# Mutating a nanobody against a four helix bundle protein

The target is a four helix bundle protein from Niastella vici.

Target sequence: MSINTFLDLEVYQLAHKFAMKIFEITHRFPPEEKYSLTDQIRRSSRSIAVNTAEGWGKRLYVGNFKRHLVDGMGSLEESKSWLLFAKDCNYIAIDIYNQLFAEAEVLGSKLRRLYDNWKDFNT

Starting nanobody, numbered sequentially along the chain: EVQLVESGGGLVQAGESLRLSCAASGSISNIQQIGWYRQPPGKQREGVAAIHVEGIILYAESVKGRFAISKANAKNTVYLQMNSLRPEDTAVYYCKVYKGDDEYWGQGTQVTVSS

Structure prediction before any mutation:
Amino acid sequence: MSINTFLDLEVYQLAHKFAMKIFEITHRFPPEEKYSLTDQIRRSSRSIAVNTAEGWGKRLYVGNFKRHLVDGMGSLEESKSWLLFAKDCNYIAIDIYNQLFAEAEVLGSKLRRLYDNWKDFNT
Amino acid sequence: EVQLVESGGGLVQAGESLRLSCAASGSISNIQQIGWYRQPPGKQREGVAAIHVEGIILYAESVKGRFAISKANAKNTVYLQMNSLRPEDTAVYYCKVYKGDDEYWGQGTQVTVSS
């Protein structure tokens, strides 16, 4: 199987799925969080996927590609922090928190593997 | 510990096609990237096409749409199909492998495209 677009990347598919789950659970967050926690976690979770897509567009340039992967990993960690706040504020049940945190851990390991295995193309 | 043998180079006229082969042998497990580089006369060696271990394919902009890289996993062989060749494609073409922290190069095969 060949990978022809960023849509074929496993890390993109997982990141997009993760962001959609965040979108769904935040529907029920209190209105006072609309421009705070809800906004921030939606922004950071979507940024994971967007960074993999931007990196894909620059994949010939190892520095640029890896920089976007690092930015994606950073947005993933930010999302995990917002998720912890959501749990501690009782906006999400512990079971939902544990599930999403575990999914974030899997996504993080795959982003790191892609980062570690990406090699120079231009000399 | 990895040996690379290129073949398929030669002299062709502009607009013609050529297919290069690179056979890999030795300690060939855990290869991260395999691809083709070229060194035009009097110029620096440059990347042409590569396959990442995860199936991601890279092409230089100058060859995109004309060249196609492919891999026969059962044969540990990588191919470069070069179509619509131009005189500026004239170069020594090298096969290269990244394995761990090491780089391995083939001896190169000459491709000459006359106008």

All structures and binding outcomes here are computed predictions, untested by experiment.

## 1. Positions 50 and 98

Problem: The template, meaning the best design so far, is initially the starting nanobody. Its A50 in CDR2 rests against target F121, and its Y98 in CDR3 against target K119 and D120. Is A to Y at position 50, with Y to H at position 98, expected to enhance or reduce affinity?

Solution: Expected to reduce it. The variant cannot be placed reliably on the target. Tyrosine may crowd target F121, but either mutation could be responsible.

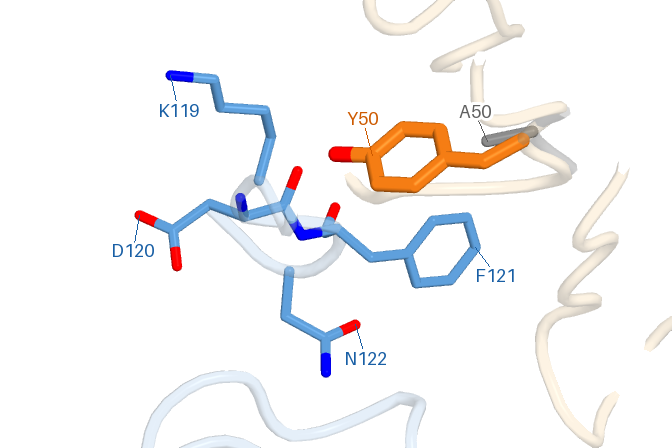
A to Y at position 50, overlaid on the template's pose, with the old side chain gray, the new one orange, and target K119, D120, F121 and N122 blue. The close-ups each come from a single predicted structure, whose polar contacts are dashed; the text goes by what most predictions agree on, which may be fewer bonds.

## 2. Positions 57 and 58

Problem: In CDR2, binder I57 grazes target R59, while L58 nestles among target R59, L60, W118 and F121. I to W at position 57 with L to Y at position 58: good idea or bad idea for binding?

Solution: Bad idea; predicted binding drops. No trustworthy arrangement emerges. Two neighbouring aromatic rings may be too bulky here.

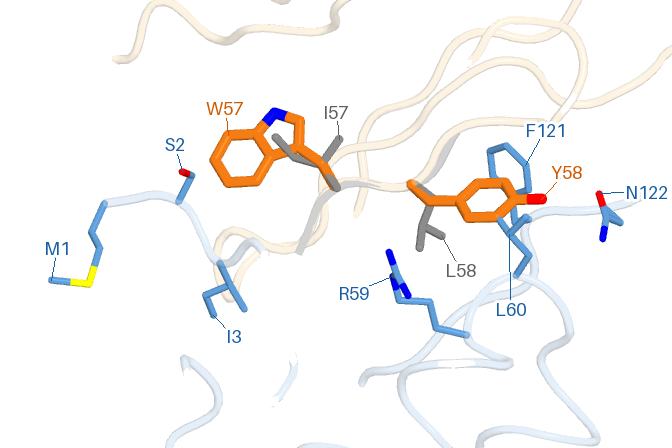
I to W at position 57 and L to Y at position 58, overlaid on the template's pose near target S2, I3, R59, L60 and F121.

## 3. Position 57

Problem: Binder I57 makes only glancing contact with target R59. Is I to T at position 57 bad news for binding?

Solution: No, good news: predicted binding rises, and this becomes the template. T57 lightly touches target S2, I3, N4 and R59. Threonine keeps a branched shape but carries a hydroxyl, which probably suits this largely polar stretch near the target's N-terminus.

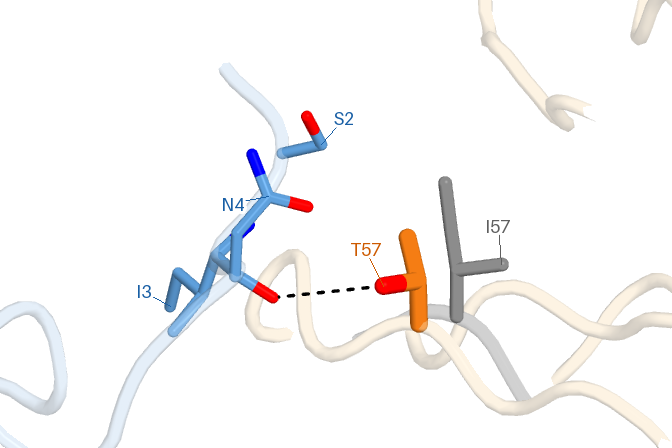
I to T at position 57, beside target S2, I3 and N4.

## 4. Position 55

Problem: Binder G55 in CDR2 brushes target S2 and I3. Is G to N at position 55 an improvement over the template?

Solution: No, it is a predicted setback. N55 retains only faint contact with target I3, although binder T57 gains a hydrogen bond to target N4. The loop may need glycine's small size or backbone freedom.

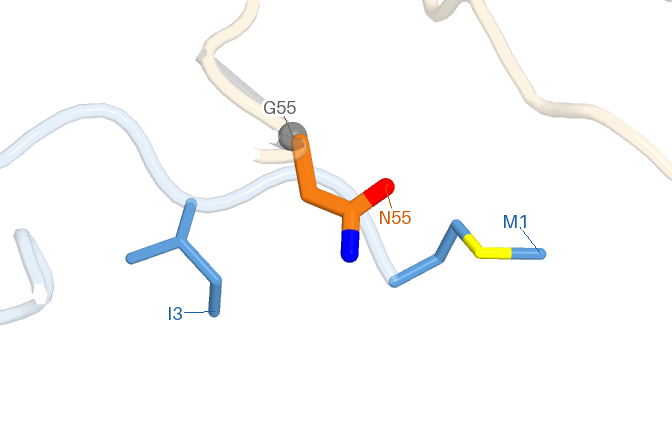
G to N at position 55, beside target M1 and I3.

## 5. Position 50

Problem: Binder A50 sits against target F121. What is your best estimate: does A to F at position 50 strengthen, weaken or preserve binding?

Solution: It weakens binding greatly, by this prediction, leaving no dependable model of the complex. Both variants with a ring here lose ground, suggesting that target F121 needs the room alanine leaves.

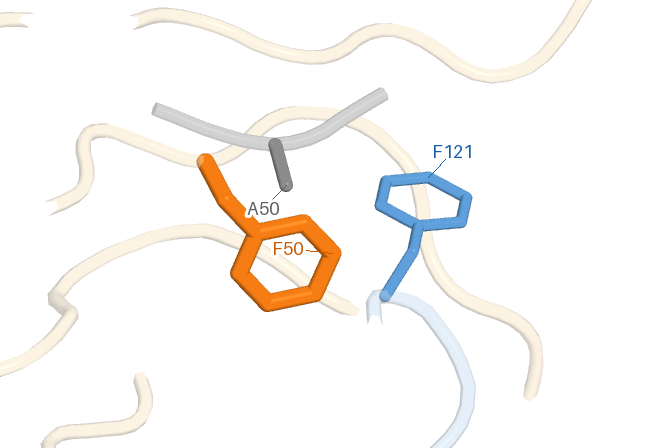
A to F at position 50, beside target F121.

## 6. Position 52

Problem: Binder H52 in CDR2 lies against target N117 and W118 and hydrogen-bonds to the N117 backbone. Is H to N at position 52 expected to enhance or reduce affinity?

Solution: Expected to reduce it. N52 loses the bond and only skims both residues, while binder Q33 and Y37 gain hydrogen bonds to the backbone of target D120. A small amide apparently cannot replace the reach and flat surface of histidine's ring.

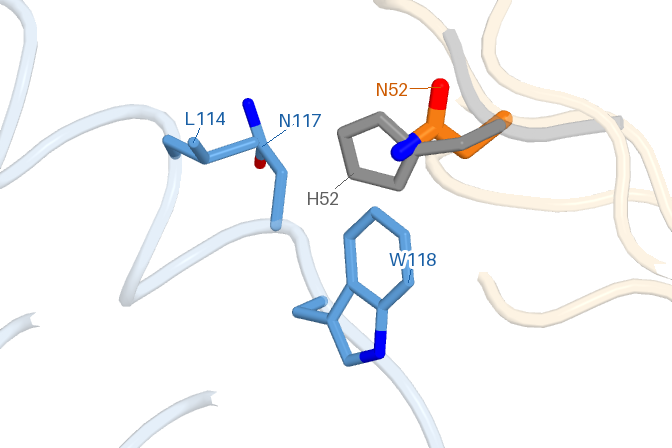
H to N at position 52, near target L114, N117 and W118.

## 7. Positions 58 and 100

Problem: Binder L58 contacts target R59, L60, W118 and F121, and the backbone of G100 in CDR3 hydrogen-bonds to target K119. L to Y at position 58 with G to D at position 100: good idea or bad idea?

Solution: Bad idea; predicted binding drops sharply. The docking is too uncertain to show whether aspartate pairs with target K119. Tyrosine at 58 again accompanies a loss, though neither step isolates it.

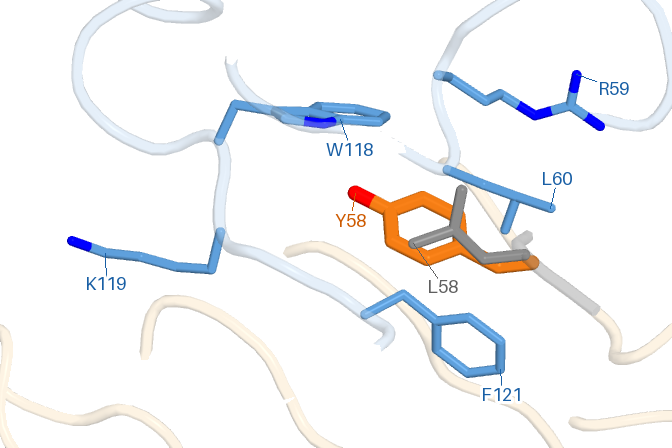
L to Y at position 58, among target R59, L60, W118 and F121.

## 8. Position 55

Problem: Binder G55 just reaches target S2 and I3. Is G to P at position 55 bad news for binding?

Solution: Yes, modelled binding suffers. P55 forms a backbone-to-backbone hydrogen bond with target I3, and binder D101 gains a salt bridge with target K119. However, binder Y98 loses its bond to the target D120 backbone, and binder K64 approaches the likewise positive target R59. As with asparagine, giving up glycine's flexibility may cost more than the new bonds return.

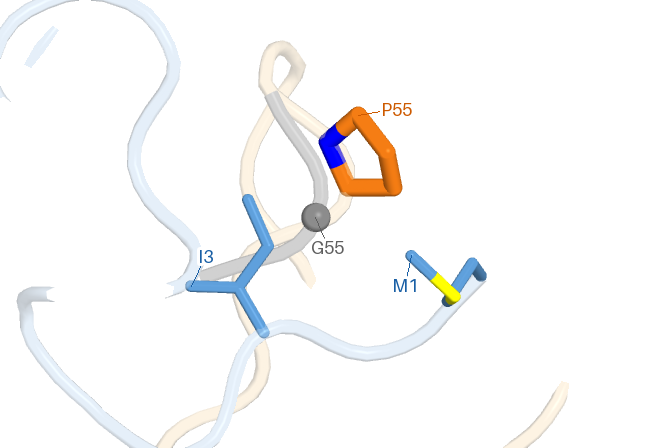
G to P at position 55, beside target M1 and I3.

## 9. Positions 34 and 59

Problem: Binder I34 in CDR1 has no consistent target contact, and Y59 in CDR2 grazes target L60 and F121. Is I to M at position 34, with Y to F at position 59, an improvement over the template?

Solution: Yes, a predicted improvement, and both carry forward. M34 still lacks stable contact, and F59 adds only a light touch on target N4. Elsewhere, binder I51 settles against target S2, while T57 gains a backbone-to-backbone hydrogen bond with target I3 and a hydrogen bond to target N4. The benefit may come indirectly, through better seating of CDR2, and cannot be assigned to either mutation.

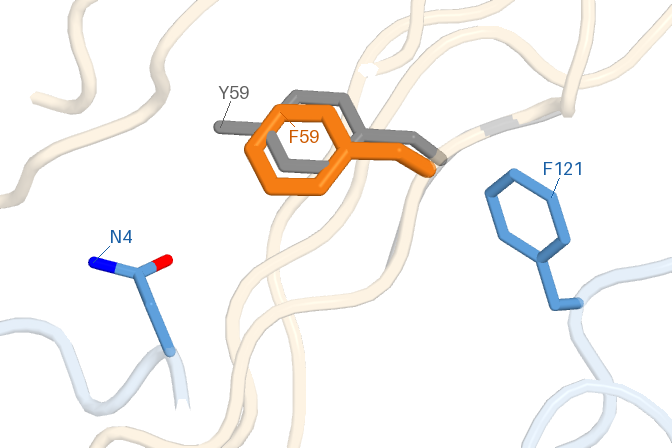
Y to F at position 59, near target N4 and F121.

## 10. Position 57

Problem: Binder T57 now leans on target S2 and hydrogen-bonds with target I3, N4 and R59. Would you estimate that T to S at position 57 strengthens, weakens or preserves binding?

Solution: It weakens binding, by the computed estimate. S57 keeps only its backbone bond to target R59. Serine also has a hydroxyl, so threonine's methyl group probably supplies packing and holds the residue in a bonding orientation.

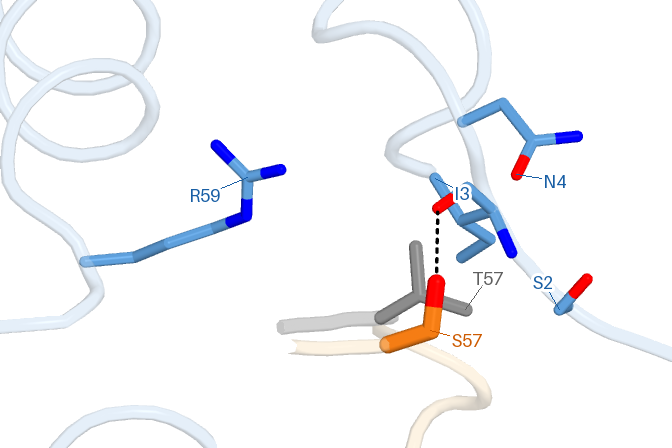
T to S at position 57, beside target S2, I3, N4 and R59.

## 11. Positions 56 and 59

Problem: Binder I56 in CDR2 fits against target L9, W56 and W118, while F59 brushes target N4, L60 and F121. Is I to R at position 56, with F to L at position 59, expected to enhance or reduce affinity?

Solution: Expected to reduce it greatly. No reliable binding geometry is found. Pushing a charge into a hydrophobic patch is a plausible cause, though losing the ring at 59 may contribute.

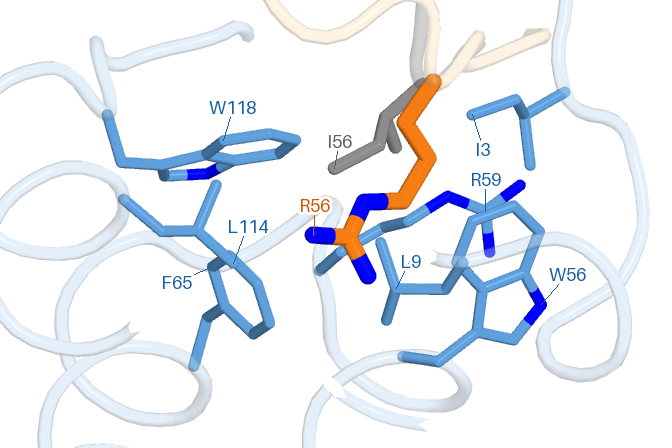
I to R at position 56, overlaid on the template's pose near target L9, W56, R59 and W118.

## 12. Positions 56 and 59

Problem: Binder I56 still meets target L9, W56 and W118, and F59 still skims target N4, L60 and F121. I to L at position 56 with F to Y at position 59: good idea or bad idea?

Solution: Bad idea; predicted binding falls steeply, and the nanobody's placement becomes uncertain. Earlier templates accommodate Y59, so suspicion falls on leucine's different branching, without proof. Hydrophobicity alone may not suffice at 56.

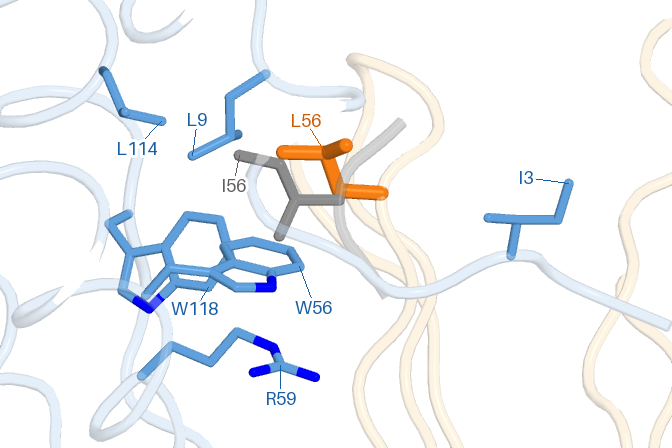
I to L at position 56, among target I3, L9, W56 and W118.

## 13. Position 58

Problem: Binder L58 is tucked among target R59, L60, W118 and F121. Is L to F at position 58 bad news for binding?

Solution: Yes, predicted binding suffers badly, with no credible docked structure. This single mutation suggests that the site cannot accommodate a rigid aromatic ring, consistent with both tyrosine variants.

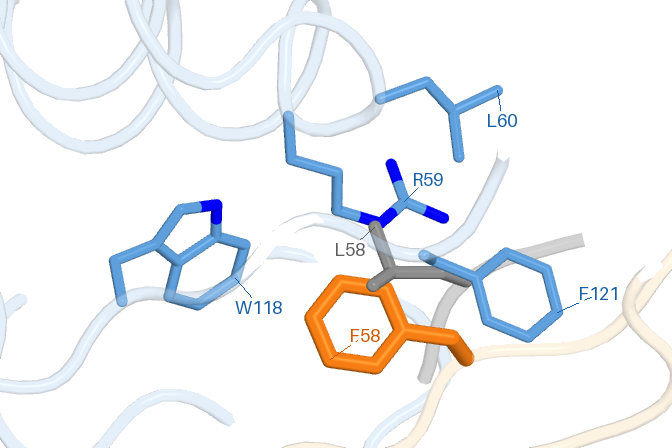
L to F at position 58, among target R59, L60, W118 and F121.

## 14. Positions 57 and 100

Problem: Binder T57 engages target S2, I3, N4 and R59, and the binder's G100 backbone bonds to target K119. Is T to F at position 57, with G to Q at position 100, an improvement over the template?

Solution: No, it is a large predicted setback. F57 lies against target S2 without any of threonine's hydrogen bonds, and Q100 makes no lasting contact. Binder V53 and E54 gain contact with target N117 and L114, respectively, but binder I51 leaves target S2 and Y98 loses its bond to target D120. The lost bonds probably matter, and either mutation could contribute.

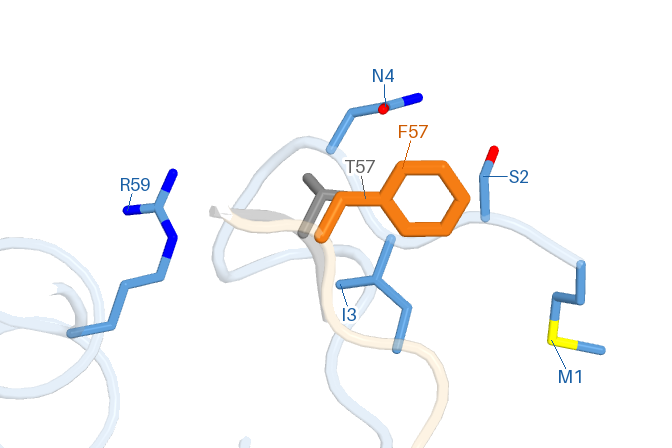
T to F at position 57, near target S2, I3, N4 and R59.

## 15. Positions 51 and 58

Problem: Binder I51 in CDR2 rests on target S2, and L58 on target R59, L60, W118 and F121. By your best estimate, does I to Y at position 51, with L to I at position 58, strengthen, weaken or preserve binding?

Solution: It weakens predicted binding severely. The complex is too uncertain for contacts to explain why. Extra bulk at 51 or altered branching at 58 could spoil the fit.

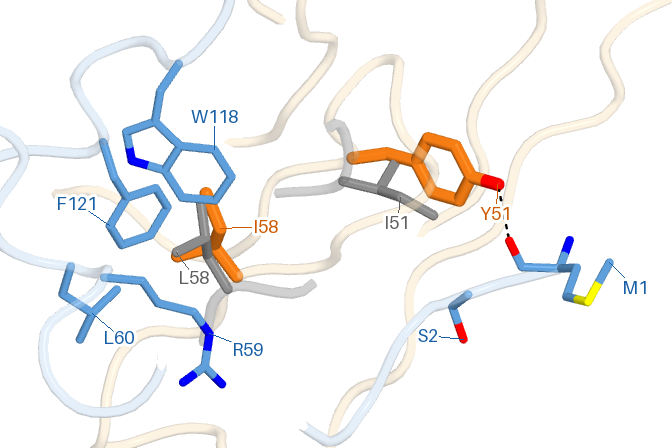
I to Y at position 51 and L to I at position 58, near target S2, R59, L60, W118 and F121.

## 16. Positions 56 and 99

Problem: Binder I56 contacts target L9, W56 and W118, while K99 in CDR3 has no regular partner on the target. Is I to M at position 56, with K to R at position 99, expected to enhance or reduce affinity?

Solution: Expected to enhance it, and both join the template. M56 keeps those contacts and adds target I3, while R99 remains unengaged. Methionine's flexible, unbranched chain may follow this hydrophobic surface better than isoleucine or leucine, although its effect is not separated from that of R99.

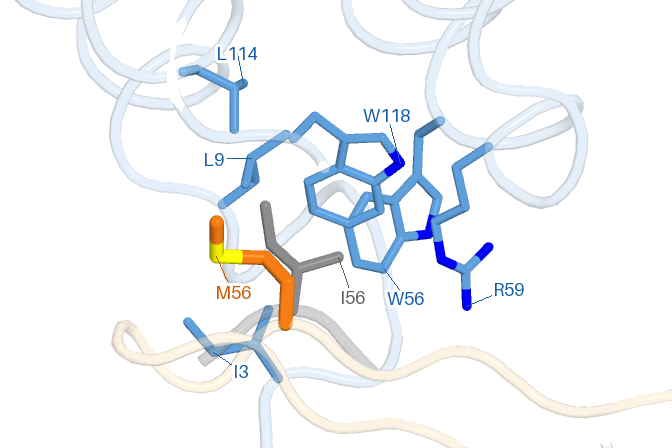
I to M at position 56, among target I3, L9, W56 and W118.

## 17. Position 98

Problem: Binder Y98 lies against target K119 and hydrogen-bonds to the backbone of target D120. Y to K at position 98: good idea or bad idea?

Solution: Good idea; predicted affinity rises, and the mutation is kept. K98 retains the bond but gives up the packing. Binder H52 shifts its hydrogen bond from the backbone of target N117 to that of K119 and rests against it, and binder M56 reaches target L114. Binder Q33 and A50 lose their packing with target K119 and F121, respectively. Lysine may suit the acidic D120, but no salt bridge appears, so the gain may reflect this wider resettling.

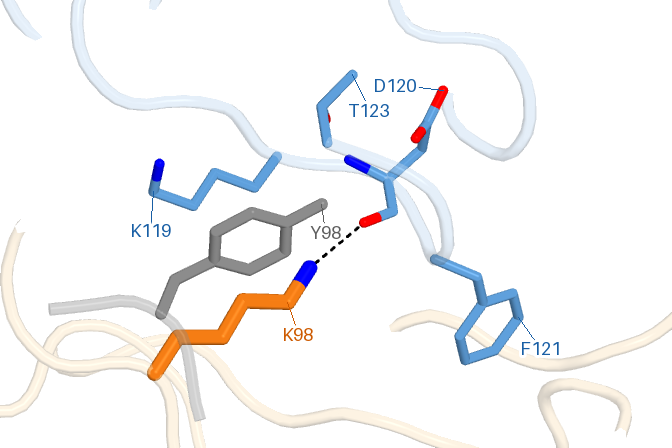
Y to K at position 98, near target K119, D120, F121 and T123.

## What this target wants

The best design comes from step 17, with a confidently modelled interface and far better predicted binding than the start. It carries M34, M56, T57, F59, K98 and R99.

Final sequence: EVQLVESGGGLVQAGESLRLSCAASGSISNIQQMGWYRQPPGKQREGVAAIHVEGMTLFAESVKGRFAISKANAKNTVYLQMNSLRPEDTAVYYCKVKRGDDEYWGQGTQVTVSS

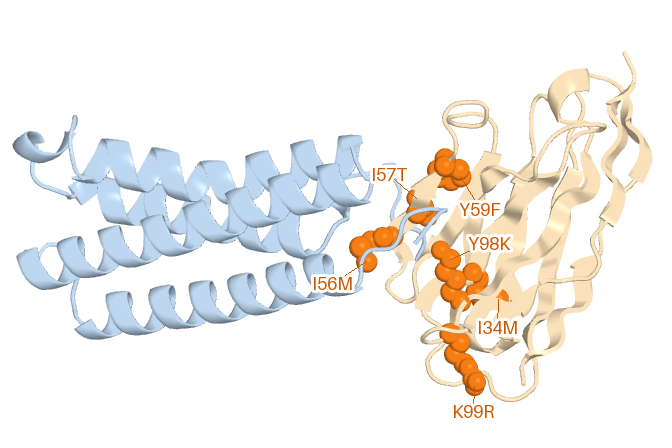
The final complex, with the target pale blue, the binder pale orange and side chains that differ from the start as orange spheres.

The predictions favor an interface centred on CDR2. At 56, they favor a flexible hydrophobic chain spanning target loop residues I3, L9 and W118 and helix residues W56 and L114. At 57, threonine offers both packing and hydrogen bonds to the target's N-terminal loop. At 58, leucine fits among target R59, L60, D120 and F121.

Binder Q33, framework Y37, H52 and K98 hold the target's C-terminal loop through hydrogen bonds to its backbone at K119 to F121. Histidine is preferred over asparagine at 52, and lysine over tyrosine at 98. M34 with F59, and M56 with R99, are supported only as pairs.

The predictions disfavor aromatic rings at 50 and 58, asparagine or proline in place of G55, and serine at 57. Arginine or leucine at 56, rings at 57 and replacements for G100 also look risky, although each appears only alongside another mutation.